Single-residue changes in a minibinder directed at a Streptomyces sigma factor domain protein

The target was a Streptomyces protein containing an RNA polymerase sigma factor 70 region 4 type 2 domain. Its modelled binding site was largely helical, with hydrophobic side chains lying alongside arginine, lysine and histidine. The binder was a 65-residue minibinder.

Target sequence: MWGRKEARRSEDEGAELHGQEVTPGEALEFPQQKRRPSHTPVQPLTAVEQERYDQFYRSEFTSLTRHVIFLGATVEEAKDAAQSSLVDLLMNWRTVRSPRAWCRKAAAHHFMRNDIRINRSLASARRSLTSDEAEAYSLSSPLEDWEFVITFVETHLTGVQRQVIAWHIDGFEPQEIAVQLRMTPATVRSNLRHARKKLASVLVTDHPELAKSMGDAEGKRK

Starting binder sequence: MFRRFFRFLKNSPNFSFGAILLKLVAEYAEDYLENKEDSDDDDDEEEEEIVKVVLKIIDPFEKSQ

Modelled complex:
Amino acid sequence: MWGRKEARRSEDEGAELHGQEVTPGEALEFPQQKRRPSHTPVQPLTAVEQERYDQFYRSEFTSLTRHVIFLGATVEEAKDAAQSSLVDLLMNWRTVRSPRAWCRKAAAHHFMRNDIRINRSLASARRSLTSDEAEAYSLSSPLEDWEFVITFVETHLTGVQRQVIAWHIDGFEPQEIAVQLRMTPATVRSNLRHARKKLASVLVTDHPELAKSMGDAEGKRK
Amino acid sequence: MFRRFFRFLKNSPNFSFGAILLKLVAEYAEDYLENKEDSDDDDDEEEEEIVKVVLKIIDPFEKSQ
Repeated sequence: MWGRKEARRSEDEGAELHGQEVTPGEALEFPQQKRRPSHTPVQPLTAVEQERYDQFYRSEFTSLTRHVIFLGATVEEAKDAAQSSLVDLLMNWRTVRSPRAWCRKAAAHHFMRNDIRINRSLASARRSLTSDEAEAYSLSSPLEDWEFVITFVETHLTGVQRQVIAWHIDGFEPQEIAVQLRMTPATVRSNLRHARKKLASVLVTDHPELAKSMGDAEGKRK
Repeated sequence: MFRRFFRFLKNSPNFSFGAILLKLVAEYAEDYLENKEDSDDDDDEEEEEIVKVVLKIIDPFEKSQ
């Protein structure tokens, strides 16, 4: 059973109506010209709908956070944007058909809004002062390599290249990425090639220790 | 190309940035090698040297049977 809610119509029109997905940015771009209807879903999700959402949340939170890190967010900014996106998805669970793509658009919007940009300035200042704290906090975190990624995308990639690579690492094909980013598949492929070339160049030239660490058997630890 | 390497990465934790970075550079090398076969002998020396290093990183996964 999908989360699509059938609207009762007095004319009793057909089930052939195509359901429109809620576009994430549009819900966020219209702050309260009319009161958002009290977002009390009068009916809670069914047990099946809730379990499917919970499974989606568990399977996608980490990759969604990773997606936003490749856009240039700090770990905390990325977790915040991912969480906000998943809350938006929950509110629209029954109408969203492509939740993986939908929540990535929503998370990008949350990260790129002025509120997150303001927090980014504060987080950047904090990051320079608290790298020991971040390291201690993330010892068990699977995102322990994020510092290299954040530095790399900020230093070497254009905003378009960051977006293309973020979608690519999540398994989206160039045709799908082109739709999401409003560009041609050829432009997607070109940006991806340039971003991957830059990464390879940086690892070979500036970080040979990372290339060795990733490729060699260096399980030498006591 | 690089089938053993990509299978190894698929079995790694999905959000390990090291695995993601290795996958990206392996994809770059694969694309370079396929297009080099179709084009003439463009000798982008920088690009070829980068690909050589990438192949050394990947080679242990492909050579082990």

In the starting model, the binder's second helix ran from target R66 and F70, past I169, to R196 and A200, while its third helix met the target between K197 and A211. All structures and changes in binding were predicted by computation, and none was checked by measurement. Each change was made to the best design so far, called the working design.

Design 1. Carrying N14G, the binder was predicted to bind much like the starting design. In a binder loop, N14 had formed a backbone hydrogen bond with target R66. Glycine made no lasting contact, but the neighboring binder residue F15 came to rest against R66, which may have offset the loss. The change was not kept.

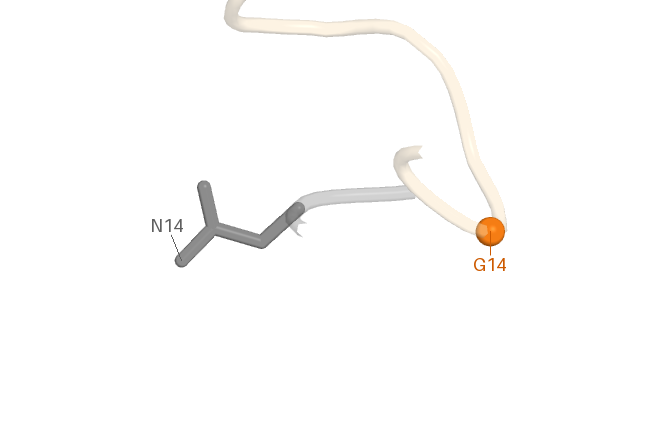
N14G, with the earlier binder overlaid on the new pose, the old side chain in gray and the new residue in orange; target residues, blue in the close-ups, were too distant to draw here. Throughout, dashed lines are the polar contacts of just the one model drawn; the description keeps to bonds found in a majority of the models.

Design 2. For the G18W variant, the computed strength of binding stayed about the same. Glycine, in the binder's second helix, had only grazed target D145 and M214. Tryptophan lay against target L210 and M214, but the binder shifted and its F17 lost contact with target R66. The gain and loss may have cancelled, and G18 was retained.

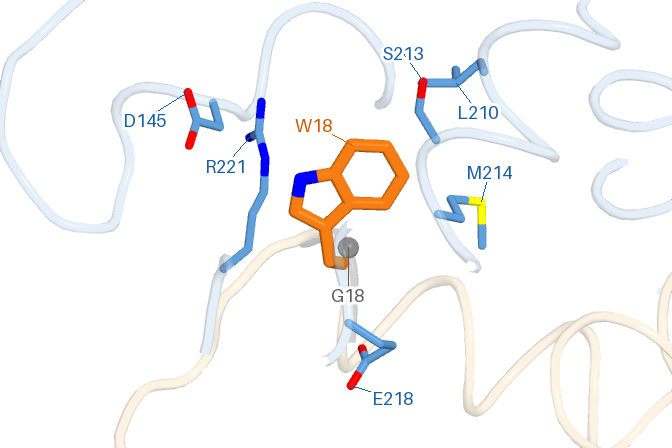
G18W among target residues including D145, L210 and M214.

Design 3. Predicted affinity after E27Y stood far below that of the working design. From the second helix, E27 had formed a hydrogen bond with target H168 and a salt bridge with target R196. Tyrosine lay against both residues but made neither bond, suggesting that the carboxylate mattered more than contact alone. A new contact between binder P60 and target M214 did not compensate, and the change was discarded.

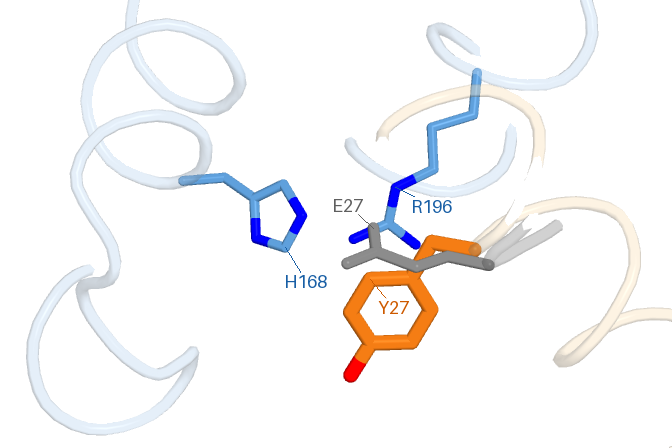
E27Y beside target H168 and R196.

Design 4. The modelled effect of K23E on binding was neutral. Neither lysine nor glutamate at this second-helix position engaged the target consistently, which probably explains why reversing the charge mattered little. Binder F15 gained a contact with target R66, but the change was not carried forward.

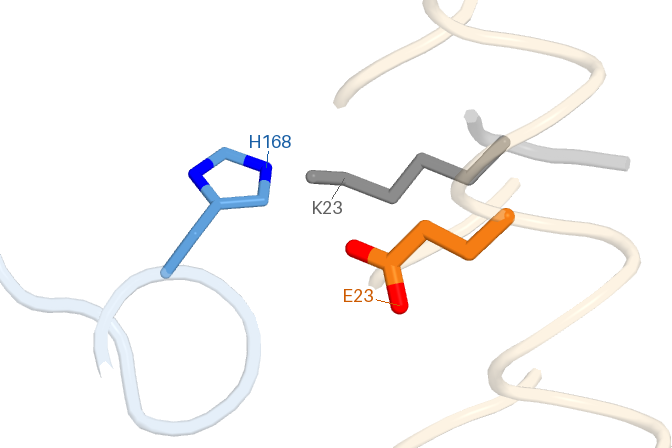
K23E shown with target H168.

Design 5. Following P60A, the binder was predicted to bind the target more strongly. Proline, in the third helix, had made no persistent contact, and alanine only brushed target G215, so the contacts hardly explain the gain. Proline lacks the backbone amide hydrogen used in helical hydrogen bonding, and alanine may have steadied this end of the helix. The P60A variant became the working design.

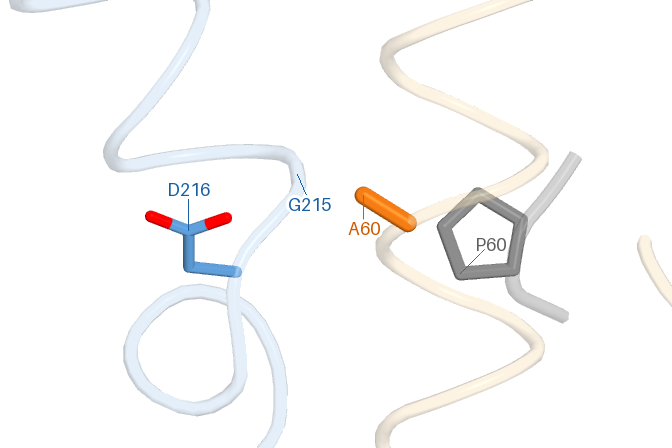
P60A near target G215 and D216.

Design 6. On this prediction, E47L made binding much weaker. In the working design, E47 of the third helix formed salt bridges with target R193 and K197 and also lay against K197. Leucine held no stable contact, and the binder moved on the target. An uncharged side chain apparently could not serve this basic patch, so E47 stayed.

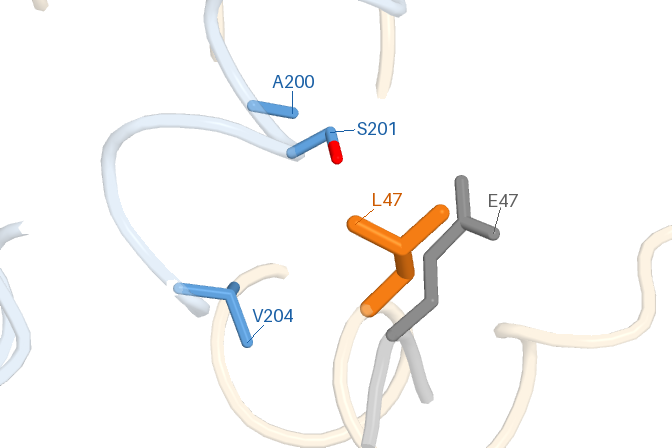
E47L, with the earlier binder overlaid on the new pose, near target A200, S201 and V204.

Design 7. Carrying E47W, the binder was expected to bind far worse than the working design. Tryptophan did reach the target, resting on K197 and S201, but the salt bridges to R193 and K197 were again absent. Since both an aliphatic and an aromatic replacement fared badly, loss of the negative charge was the likeliest shared cause. The change was rejected.

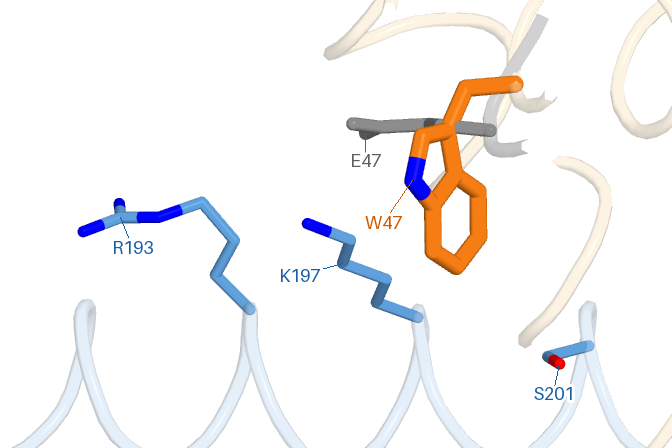
E47W with target R193, K197 and S201.

Design 8. For the F17Y variant, the predicted strength of binding grew. Phenylalanine, in the second helix, had nestled among target R66, I69, F70, W146 and V149. Tyrosine exchanged I69 for I150 and kept the others. The binder also repositioned, so that its L22 met target L143 while its L24 left target R196 and L199. Tyrosine preserves the aromatic ring suited to this mostly hydrophobic surface, and no hydrogen bond was seen for its hydroxyl, so the gain may have come from the altered fit. F17Y joined P60A in the working design.

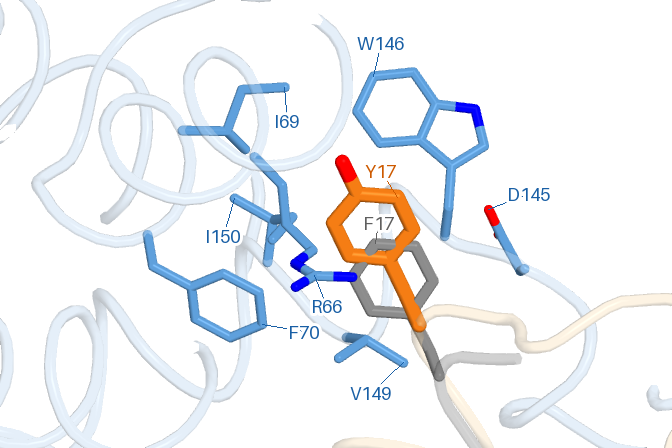
F17Y among target residues including R66, I69, F70, W146, V149 and I150.

Design 9. Computed affinity after D59E stood level with that of the working design. The change lengthened a third-helix side chain while preserving its charge, and neither form had a steady partner on the target. D59 was retained.

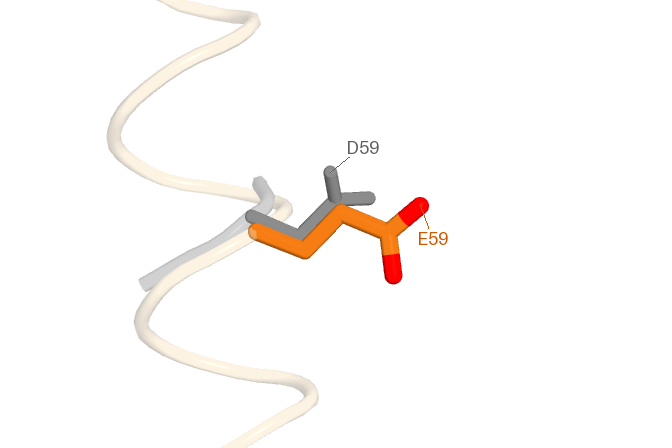
D59E, with no target residue near enough to draw.

Design 10. The predicted effect of K56E on binding was neutral. Lysine and glutamate at this third-helix position both touched target A211, and glutamate added a salt bridge with target R221. That arginine lies near the end of the target chain, where mobility or exposure to water might make an ion pair worth little. The change was not adopted.

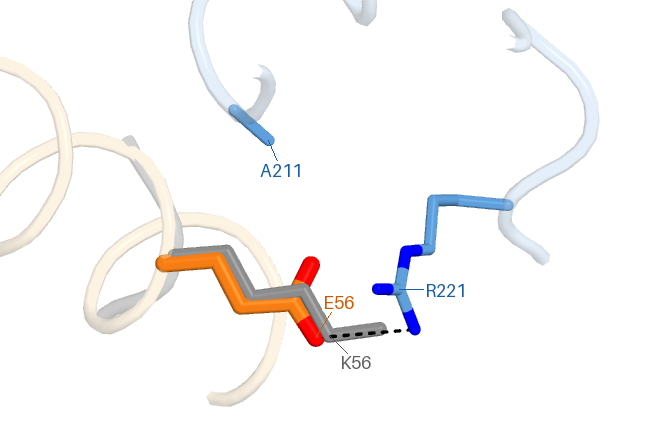
K56E with target A211 and R221.

Design 11. Following I50L, the binder was modelled as binding about as strongly as before. Isoleucine, in the third helix, had sat against target A200 and S201, and leucine also reached V204. As the binder shifted, its L21 traded target F152 for L143 and F148, and its L24 regained target R196. Meanwhile, binder Y17 lost target I150 and binder K56 lost target A211. The contacts seemed to be redistributed without net benefit, and I50 stayed.

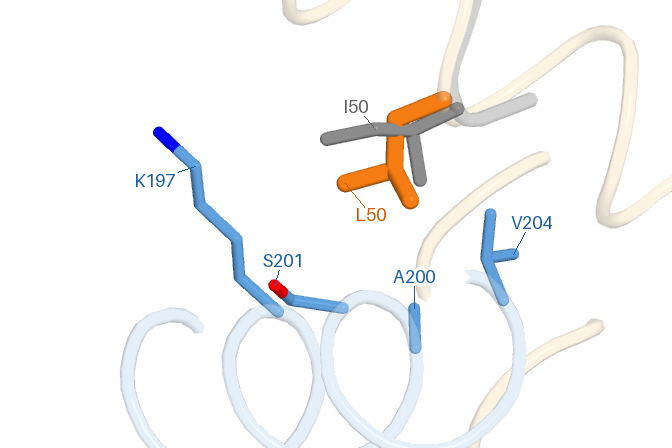
I50L beside target K197, A200, S201 and V204.

Design 12. On this prediction, D31H made no appreciable difference to binding. D31, in the second helix, had formed a salt bridge with target R193 in the starting model but had no regular contact in the working design. Histidine had none either, so there was probably little to lose. The change was set aside.

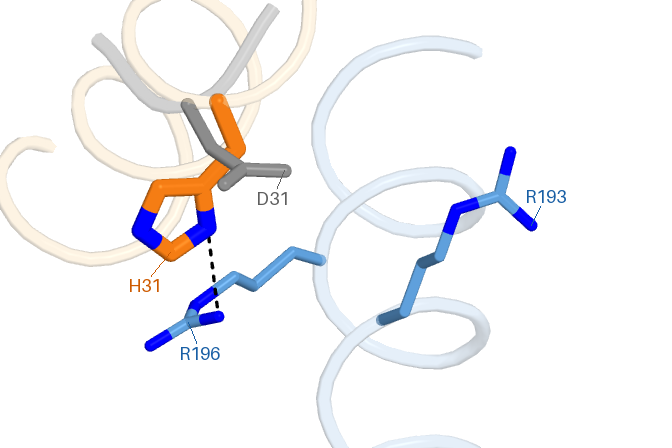
D31H shown with target R193 and R196.

Design 13. Carrying E27W, the binder was predicted to bind worse than the working design. Like tyrosine earlier, tryptophan lay against target H168 and R196 without glutamate's hydrogen bond or salt bridge. Elsewhere, binder G18 gained a backbone hydrogen bond with target L143, binder L24 met target R196, binder L21 moved from target F152 to F148, and binder Y17 lost target I150. The additions apparently could not replace the carboxylate's interactions, and E27 was retained.

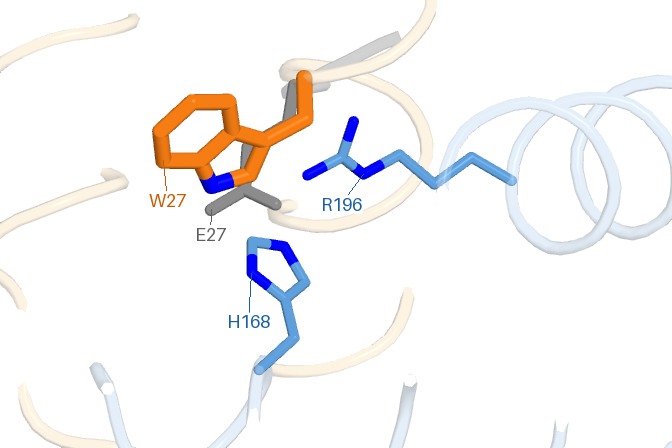
E27W beside target H168 and R196.

Design 14. For the I50V variant, the modelled strength of binding persisted. Valine, one carbon smaller than isoleucine, maintained the contacts with target A200 and S201. Together with I50L, this suggested that the position tolerated modest differences in aliphatic size and branching. The working design was unchanged.

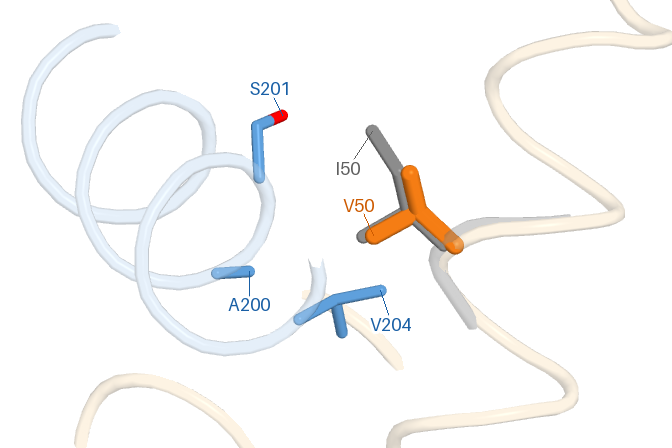
I50V with target A200, S201 and V204.

Design 15. Expected affinity after V25L stood level with that of the working design. Valine, in the second helix, had contacted target L199 and A200, and leucine extended to L203 as well. However, binder L24 parted from target I169, and binder E47 no longer lay closely against target K197, possibly offsetting the addition. The change was not kept.

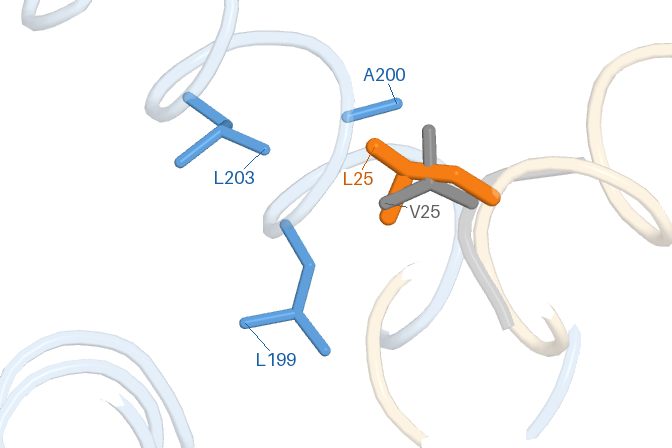
V25L near target L199, A200 and L203.

The best design overall was design 8, which carried F17Y and P60A. It was predicted to bind better than the starting design, and its interface was modelled with confidence.

Final binder sequence: MFRRFFRFLKNSPNFSYGAILLKLVAEYAEDYLENKEDSDDDDDEEEEEIVKVVLKIIDAFEKSQ

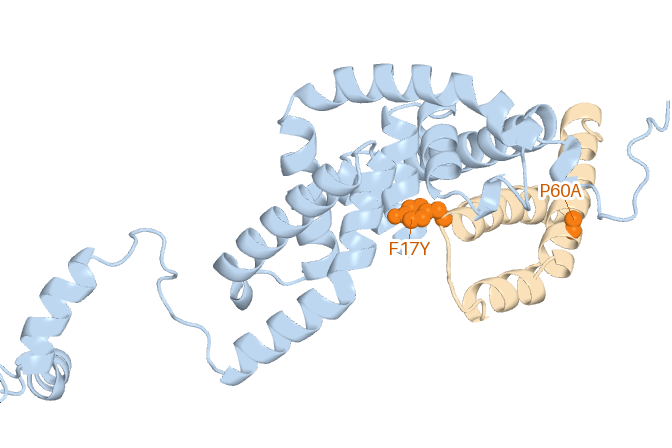
The whole final complex, with the target in pale blue, the binder in pale orange and the side chains changed by F17Y and P60A as orange spheres.

The predictions favored a binder whose second helix presented a hydrophobic face. At binder position 17, tyrosine was preferred to phenylalanine against target R66, F70, W146, V149 and I150. Binder I20, L21, L22, L24 and V25 covered nonpolar target residues including F70, L143, F152, I165, I169 and L199, and binder Y28 lay on target R196, K197 and A200. From the third helix, I50, V53, K56 and I57 extended the interface across target A200, S201, V204, L210 and A211. Of these supporting positions, only 25, 50 and 56 were varied: 25 and 50 accepted similar aliphatic side chains, and 56 accepted either charge. Alanine was favored over proline at binder position 60, perhaps for helix stability.

The predictions also favored glutamate at binder position 27, facing target H168 and R196, and at binder position 47, facing target K197. The changes to avoid were aromatic replacements at 27 and leucine or tryptophan at 47, which lowered predicted binding even when the new side chain still touched the target. Added bulk at binder position 18 and the changes tried at 14, 23, 31 and 59 offered no predicted advantage.